Designing a minibinder for a KfrB domain-containing protein

The target is a KfrB domain-containing protein from Pseudomonadota.

Target sequence: MRQHDNSQRSPSPTLAANGVPQSPLRQNAAEGHQLLVILNESRLVDTKTGGEWVSRHVGQRGGLPKGIYDLTGAARPALNATSQAYAGNVLHVSPSHVFQLTADQRGKATVVKHDRALFRHAGQDRTPAVGSQVAVVYERGQGRVQDQQHDRSR

Starting binder sequence: SKEEIKKAAEKLLKELRAKKNKSKKVKIAIGQLEELLKDIKEGKESEEAAAEMYWFIKRLSKQ

Predicted structure:
């Protein structure tokens, strides 16, 4: 396997006094780095603040898969393609982005962050609810929300 | 090293269960420790994922 190898300094996990390894991502993250943690019936945002990770409850799980998702390191849409589509459930909404759980070309789960401005229409904020299914299409670097039938009459 | 994660999680669970008045974050942490320990016992959790979950739960319980 020949790949763009950018891991000339791969951080090794550090063992704490109790012998439990610590995540290199959490250790090396810059101030303000954010992770979404979905566990039990809760969604929490874990933010590196003053060198420590501080958790904030942001809502209920809403049927989303359990896990830890890197919000700050989420992928950006491929803007240099003629046309690219992203479909999947909204994991999280921040003031600047909508984070979507989608699958890459191999079917592996990935998180893509879309500029929140894409969800304004005729001056109205149409930000989708966390947990809803959305489809976003980028054509020549311009994204727009596809018509998704999301009539959940409950 | 999964054994070390298991021991750490069991110790934390005992500590949290012993608290007299439990905050919402402590209650969440207890439930998550129980699930983590179950996943470790069933061999369904990689060492890396278990360690990450342990540290998250420990931090959550202190907030």
């Amino acid at each position: 396997m020949r790949q763009h190898d950018n891991s000339q300094r791969s951080p090794s996990p550090t063992l704490a006094a109790n012998g439990v390894p610590q995540s290199p991502l959490r250790q090396n993250a810059a101030e303000g780095h954010q992770l979404l943690v979905i566990l039990n019936e809760s969604r929490l945002v874990d933010t590196k603040t003053g060198g420590e990770w501080v958790s904030r409850h942001v809502g209920q799980r809403g049927g989303l898969p359990k896990g830890i998702y890197d919000l700050t390191g989420a992928a950006r849409p491929a803007l240099n393609a003629t046309s690219q589509a992203y479909a999947g459930n909204v994991l999280h909404v921040s003031p600047s982005h909508v984070f979507q759980l989608t699958a890459d070309q191999r079917g592996k789960a990935t998180v893509v962050k879309h500029d929140r401005a894409l969800f304004r229409h005729a001056g109205q904020d149409r930000t989708p609810a966390v947990g809803s299914q959305v489809a976003v299409v980028y054509e020549r670097g311009q994204g727009r929300v596809q018509d998704q039938q999301h009539d959940r009459s409950r | 090293s999964k054994e070390e994660i298991k021991k750490a999680a069991e110790k934390l669970l005992k500590e949290l269960r012993a608290k007299k008045n439990k905050s919402k974050k402590v209650k969440i942490a207890i439930g998550q420790l129980e699930e983590l320990l179950k996943d470790i016992k069933e061999g369904k959790e990689s060492e890396e994922a278990a360690a990450e979950m342990y540290w998250f739960i420990k931090r959550l319980s202190k907030q």

Every structure and binding outcome here is a computed prediction, with no experimental measurement behind it.

Is A8K a predicted upgrade over the template, meaning the best binder so far, here the starting sequence? Result: No, it's a downgrade. The binder's A8, in helix 1, only grazes the target's N18 and V20, and the mutant has no reliable docked pose. A long, charged lysine may fit poorly where alanine needs little room.

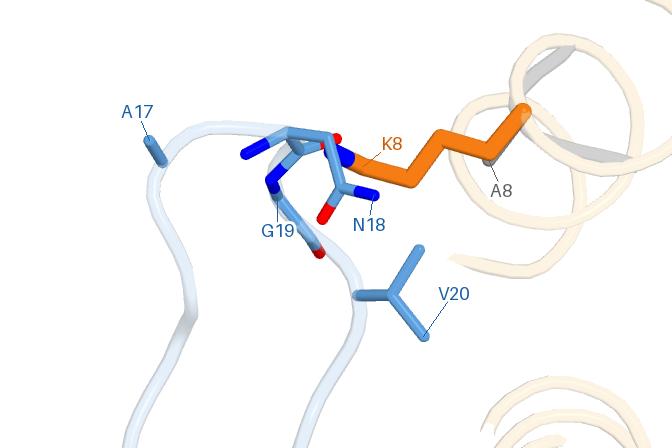
A8K overlaid on the template's pose near target N18 and V20, with the old side chain gray, the new one orange and target residues blue. Each close-up shows one of several predicted models, with close polar atoms joined by dashes; only those that persist from model to model count as bonds in the text.

Does E52W/R59V/Q63F affect how the binder is predicted to bind? Result: It seems to: binding weakens. In helix 3, the binder's E52 rests against target I68 and forms a salt bridge with target R26, while its R59 lies against target W53 and close to the like charge of R26. Binder Q63 makes only glancing contact. The mutant cannot be placed with confidence. Losing the salt bridge may outweigh any relief from repulsion, but the three mutations cannot be judged separately.

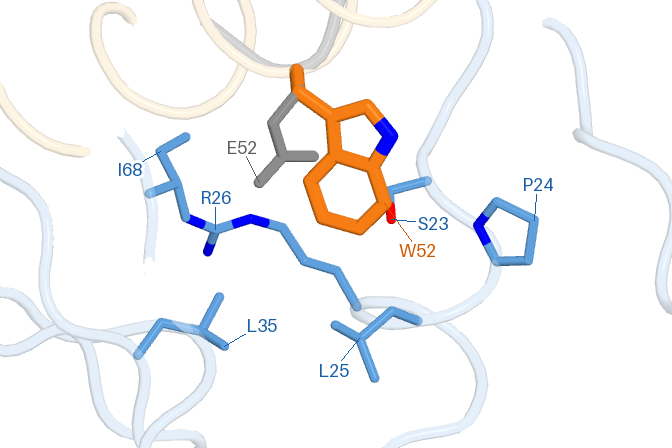
E52W overlaid on the template's pose near target R26 and I68.

Does F56L weaken predicted binding? Result: Yes, it does. The binder's F56, in helix 3, sits against target V37, L39, L44 and D46, a mostly hydrophobic patch. With leucine, no dependable pose emerges. Leucine is also hydrophobic, so the patch probably needs the size and flat face of the ring.

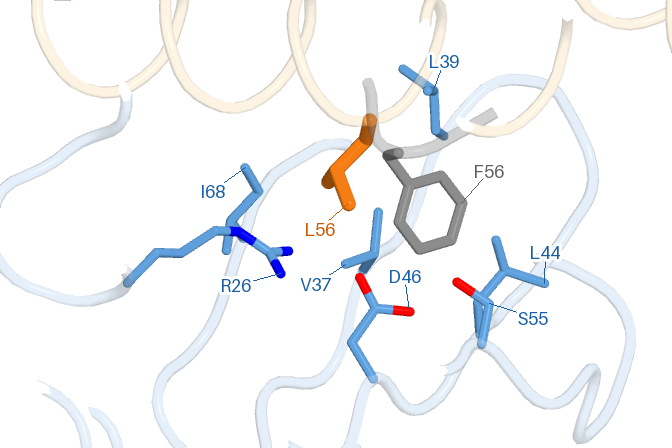
F56L with target V37, L39, L44 and D46.

Does S1Y/I5W/L60T give better predicted affinity than the template has? Result: No, poorer affinity. The binder's I5, in helix 1, nestles against target V20 and P21, while its S1 and L60 just brush target G19 and L44, respectively. The mutant's placement is uncertain. Tryptophan could crowd the loop, or threonine could unsettle helix 3, but neither is tested alone.

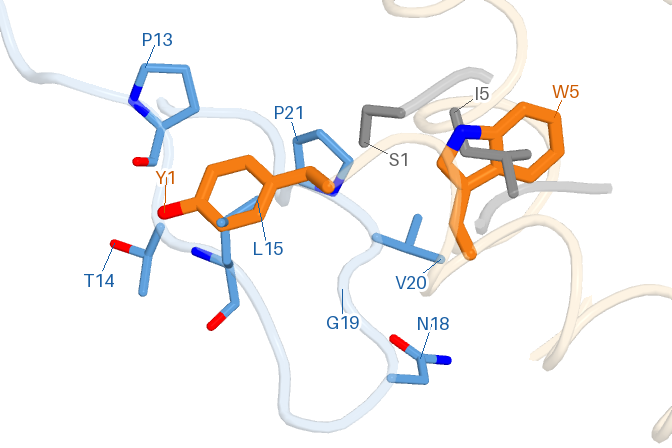
S1Y and I5W overlaid on the template's pose near target G19, V20 and P21.

Is E47W an upgrade over the template for predicted binding? Result: Yes, a large one. The binder's E47, early in helix 3, hardly reaches target P21, whereas W47 lies against target S12 and P13. Aromatic rings pair well with proline, which may help here.

The pose also shifts, so the gain may extend beyond that contact. Binder I28 now meets target H57, and binder E35 meets target N40 and hydrogen-bonds to its backbone. Binder E4, I5 and E52 give up their packing against target G19, V20 and R26, respectively. This mutant becomes the template.

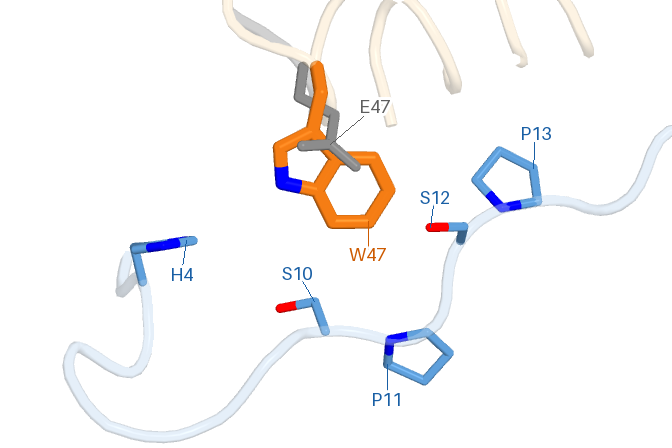
E47W near target S12 and P13, with the earlier binder overlaid on the mutant's pose.

Does D39S change predicted binding? Result: It seems to: binding weakens sharply. The binder's D39, in helix 2, forms a salt bridge with target K66, and the mutant lacks a trustworthy pose. Serine stays polar but has no charge, which suggests that the charge pairing matters.

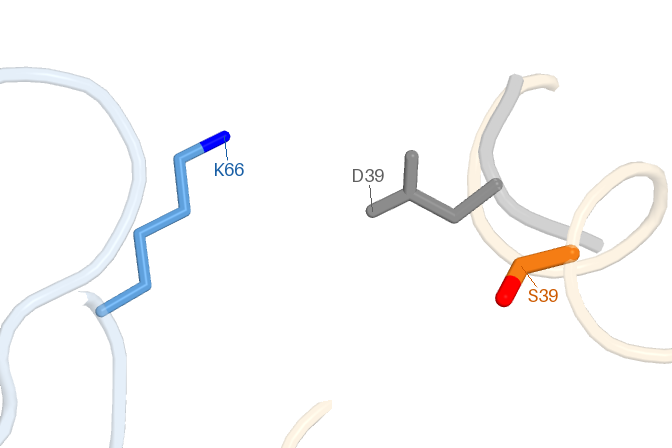
D39S with target K66.

Is I28L/E45M/R59E predicted to weaken binding? Result: Yes, greatly. The binder's I28 contacts target H57, and its loop residue E45 makes another salt bridge to target K66. Binder R59, although still near target R26, now pairs with target D46, lies against target W53 and hydrogen-bonds to the W53 backbone. No convincing pose remains for the mutant. Methionine cannot keep the first salt bridge and glutamate would repel D46, so either could contribute, as could the reshaped side chain at 28.

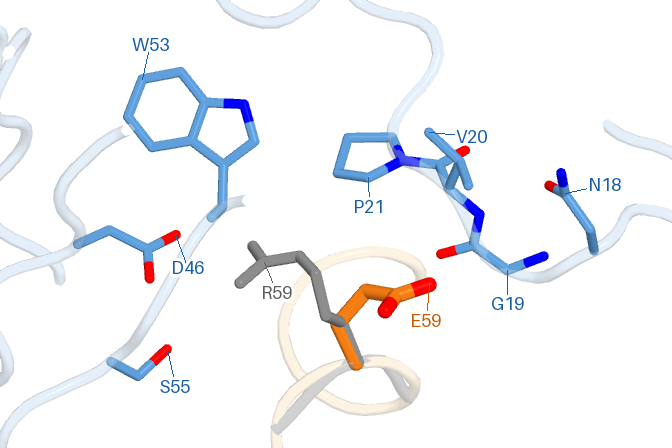
R59E overlaid on the template's pose near target D46, W53 and S55.

Does I28T give this binder better predicted affinity than the template has? Result: No, far poorer affinity. The binder's I28, in helix 2, leans on target H57, and the threonine mutant does not dock reliably. Threonine keeps the branching but is smaller and more polar, so it probably offers the histidine ring too little nonpolar surface.

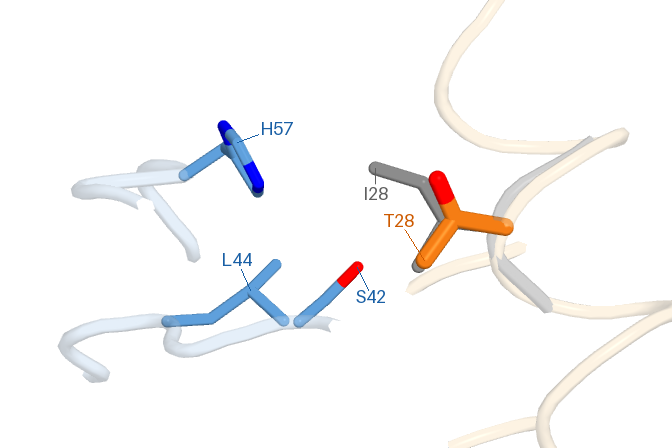
I28T overlaid on the template's pose near target S42, L44 and H57.

Is K24L a predicted upgrade over the template? Result: No, it's a steep downgrade. The binder's K24, in helix 2, only skims target H57, yet the mutant has no well-defined pose. So light a contact does not explain so large a loss.

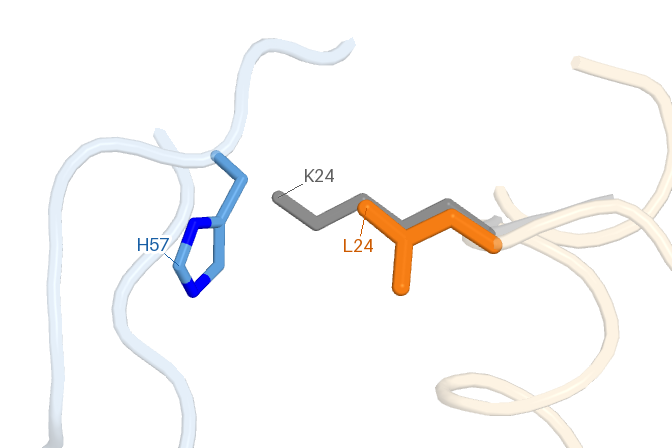
K24L overlaid on the template's pose near target H57.

Does K24W/Q32E/Q63A affect modelled binding? Result: It seems to: binding weakens greatly. Where the binder's K24 skims target H57, W24 lies against target L44, R56 and H57. Binder E32 keeps the glutamine's contact with target L39 and adds hydrogen bonds to target N40. Binder A63, however, loses the packing and hydrogen bonds that Q63 makes with target S55.

The pose moves too, costing binder K25 its hydrogen bond to the target's S55 backbone, I28 its contact with target H57, and E35 its hydrogen bond to the target's N40 backbone. The new contacts apparently fail to repay those losses, though no single mutation can be blamed.

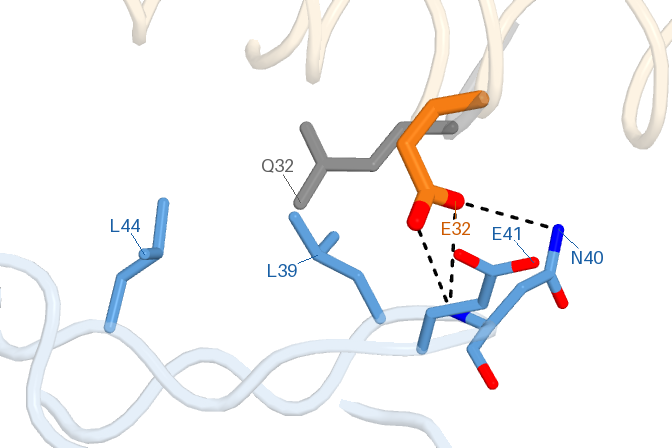
Q32E with target L39 and N40.

Does K58D weaken predicted binding? Result: Yes, severely. The binder's K58, in helix 3, has no persistent contact with the target, and the mutant cannot be docked with confidence. The contacts offer no explanation, although aspartate reverses the charge and is generally a poor helix former.

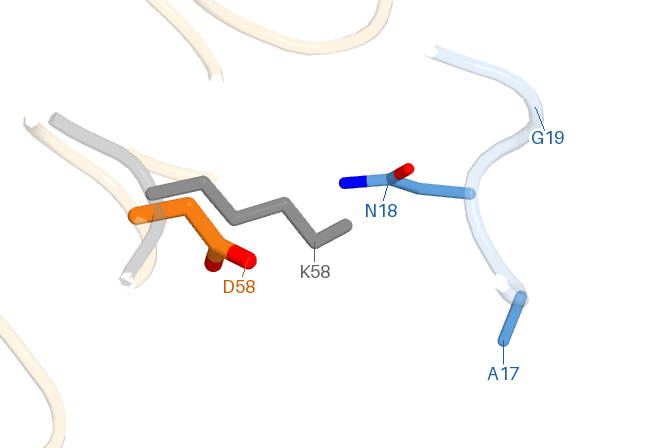
K58D near target A17, N18 and G19.

Does D39V give better computed affinity than the template has? Result: No, much poorer affinity. Valine cannot reproduce the salt bridge from binder D39 to target K66, and the pose again becomes uncertain. A polar and a nonpolar replacement both fare badly, which points to the negative charge as the useful feature.

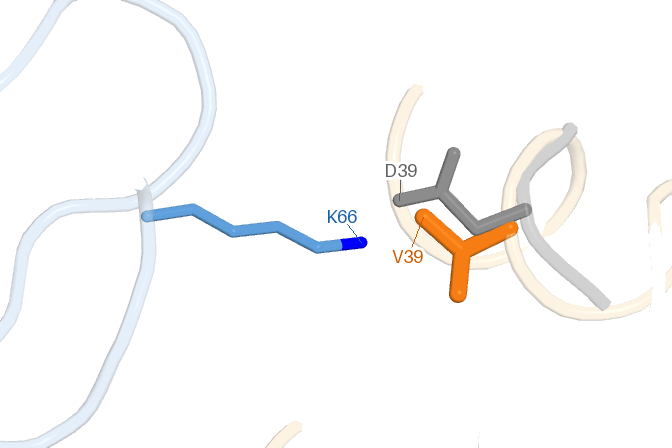
D39V overlaid on the template's pose near target K66.

Is M53F an upgrade over the template for predicted binding? Result: Yes, a major one. The binder's M53, in helix 3, contacts target L39, while F53 reaches L39, G67 and I68. A broad, rigid ring probably fills this nonpolar surface better than flexible methionine, and glycine's lack of a side chain lets it come close. Binder W47 loses its contact with target S12. The mutant becomes the template, carrying E47W/M53F.

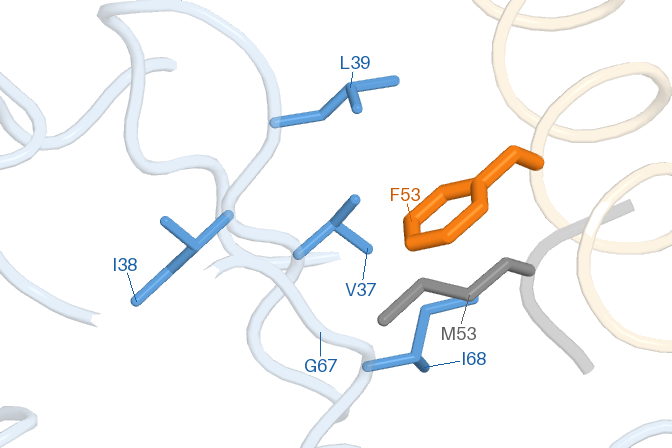
M53F with target V37, L39, G67 and I68.

Does I57V alter predicted binding? Result: It seems to: binding weakens a great deal. The binder's I57, in helix 3, presses on target L39, which valine, one carbon shorter, scarcely reaches. Binder K24 also loses the packing and hydrogen bond it has with target H57 in this template. Binder I5, Y54 and W55 gain contacts with target V20, N18 and A16, respectively, but these appear not to compensate. Looser packing around L39 is a plausible cause.

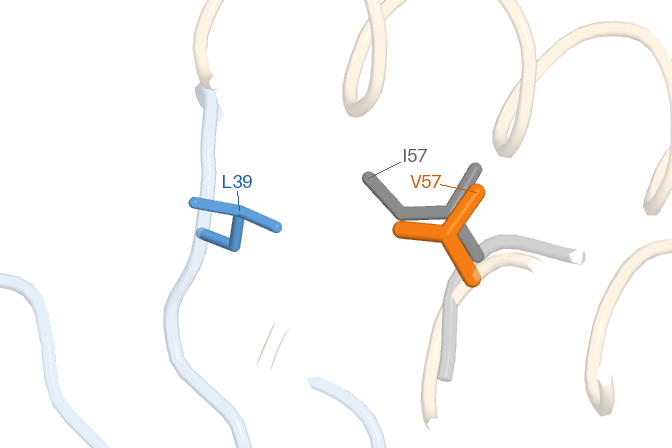
I57V with target L39.

Does A9V/Q32M/K58F weaken predicted binding? Result: No, it strengthens it. Binder position 9, in helix 1, makes no lasting target contact before or after. In helix 2, M32 meets target L39 as Q32 does, but with a less polar side chain. In helix 3, F58 settles against target A17 and N18, where K58 has no steady partner.

Elsewhere, binder I5, F53 and Y54 gain contacts with target V20, V37 and A17, respectively. Binder K24 loses its hydrogen bond to target H57, and binder W55 and I57 come away from target V20 and L39. Added nonpolar packing may explain the gain, but the credit belongs to the set. All three mutations join the template.

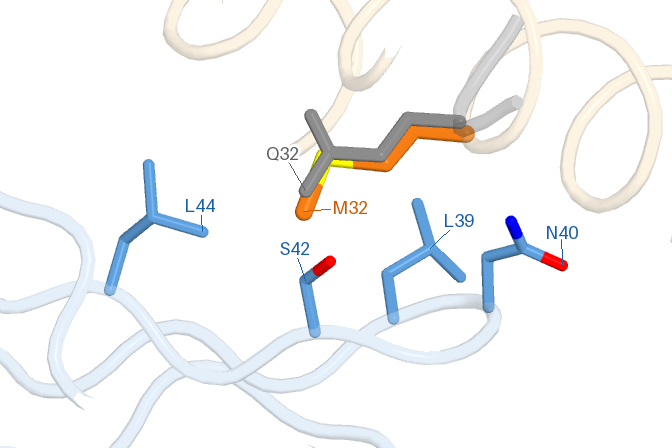
Q32M with target L39, N40, S42 and L44.

Does E52R give this binder better predicted affinity than the template has? Result: No, far poorer affinity. The binder's E52 rests against target I68, and the mutant has no credible pose. This template shows no salt bridge at that position, but arginine may still be repelled by nearby target R26 or be too bulky for the site.

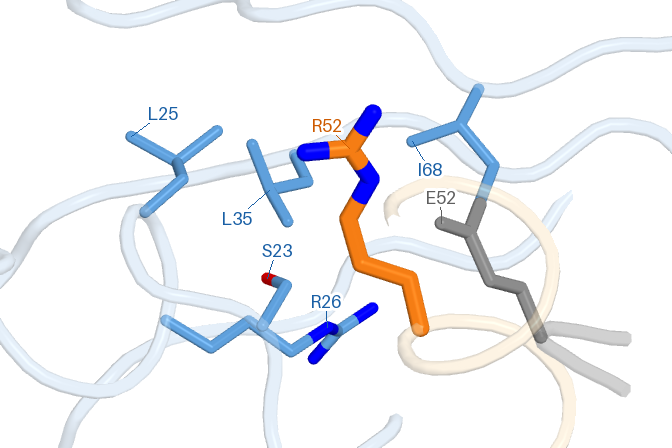
E52R with target R26 and I68.

Is E35Q a predicted upgrade over the template? Result: No, it's a large downgrade. The binder's E35, in helix 2, touches target L39, hydrogen-bonds to the target's N40 backbone and forms a salt bridge with target R61. Q35 merely rests against N40. Binder Y54 and W55 also lose target A17, while binder Q63 gains target V54. Glutamine has nearly the same shape as glutamate, so the charge is probably what holds this arrangement together.

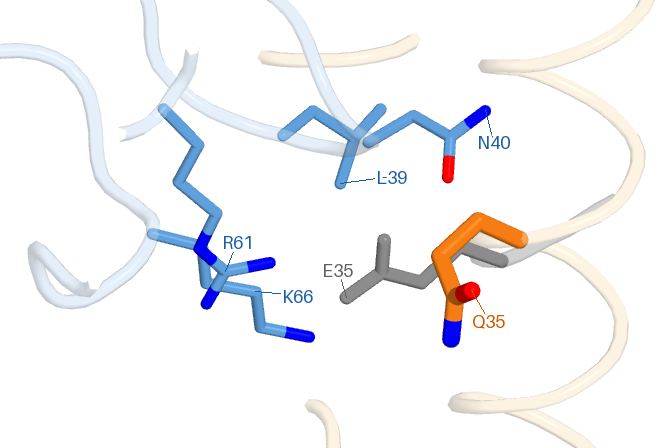
E35Q with target L39, N40, R61 and K66.

Does L60N affect how the binder is predicted to bind? Result: It seems to: binding weakens sharply. The binder's L60, late in helix 3, sits against target L44, whereas N60 hydrogen-bonds to target S55. Binder W55, F56 and I57 gain contacts, but binder I5, K25 and I28 lose theirs with target V20, the S55 backbone and H57, respectively. An extra hydrogen bond seems a poor exchange for the hydrophobic contact.

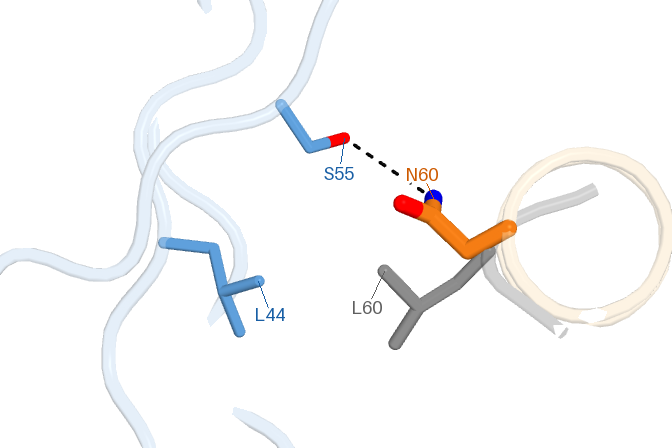
L60N with target L44 and S55.

The best design overall carries A9V/Q32M/E47W/M53F/K58F. It is predicted to bind far better than the starting binder, and its interface is modelled with confidence.

Final binder sequence: SKEEIKKAVEKLLKELRAKKNKSKKVKIAIGMLEELLKDIKEGKESWEAAAEFYWFIFRLSKQ

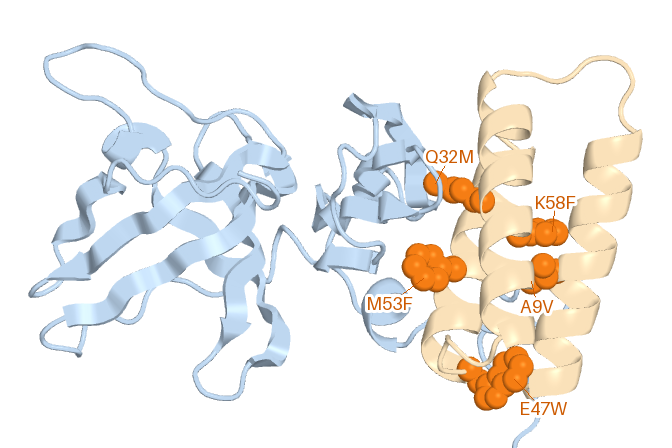
The final complex, with the target pale blue, the binder pale orange and side chains that differ from the start as orange spheres.

For this target, the predictions favor a hydrophobic center on helix 3. Binder F53 and F56 cover target V37, L39, L44, G67 and I68 between them, with binder L60 on L44 and, from helix 2, M32 on L39 and I28 on H57. Binder I5, Y54, W55 and F58 engage the target's loop from L15 to Q22. Tryptophan at binder position 47 is favored too, although it has no steady contact in the final model and may act through the pose.

Around that center, the predictions favor acidic side chains: binder E35 facing target R61, and binder D39 and E45 facing target K66. Binder K25 and Q63 add hydrogen bonds to target S55. They disfavor neutralizing binder positions 35 or 39, shrinking 56 or 57, making 28 or 60 polar, and placing arginine at 52. They also disfavor lysine at 8, leucine at 24 and aspartate at 58, so a position with little visible contact is not necessarily free to change.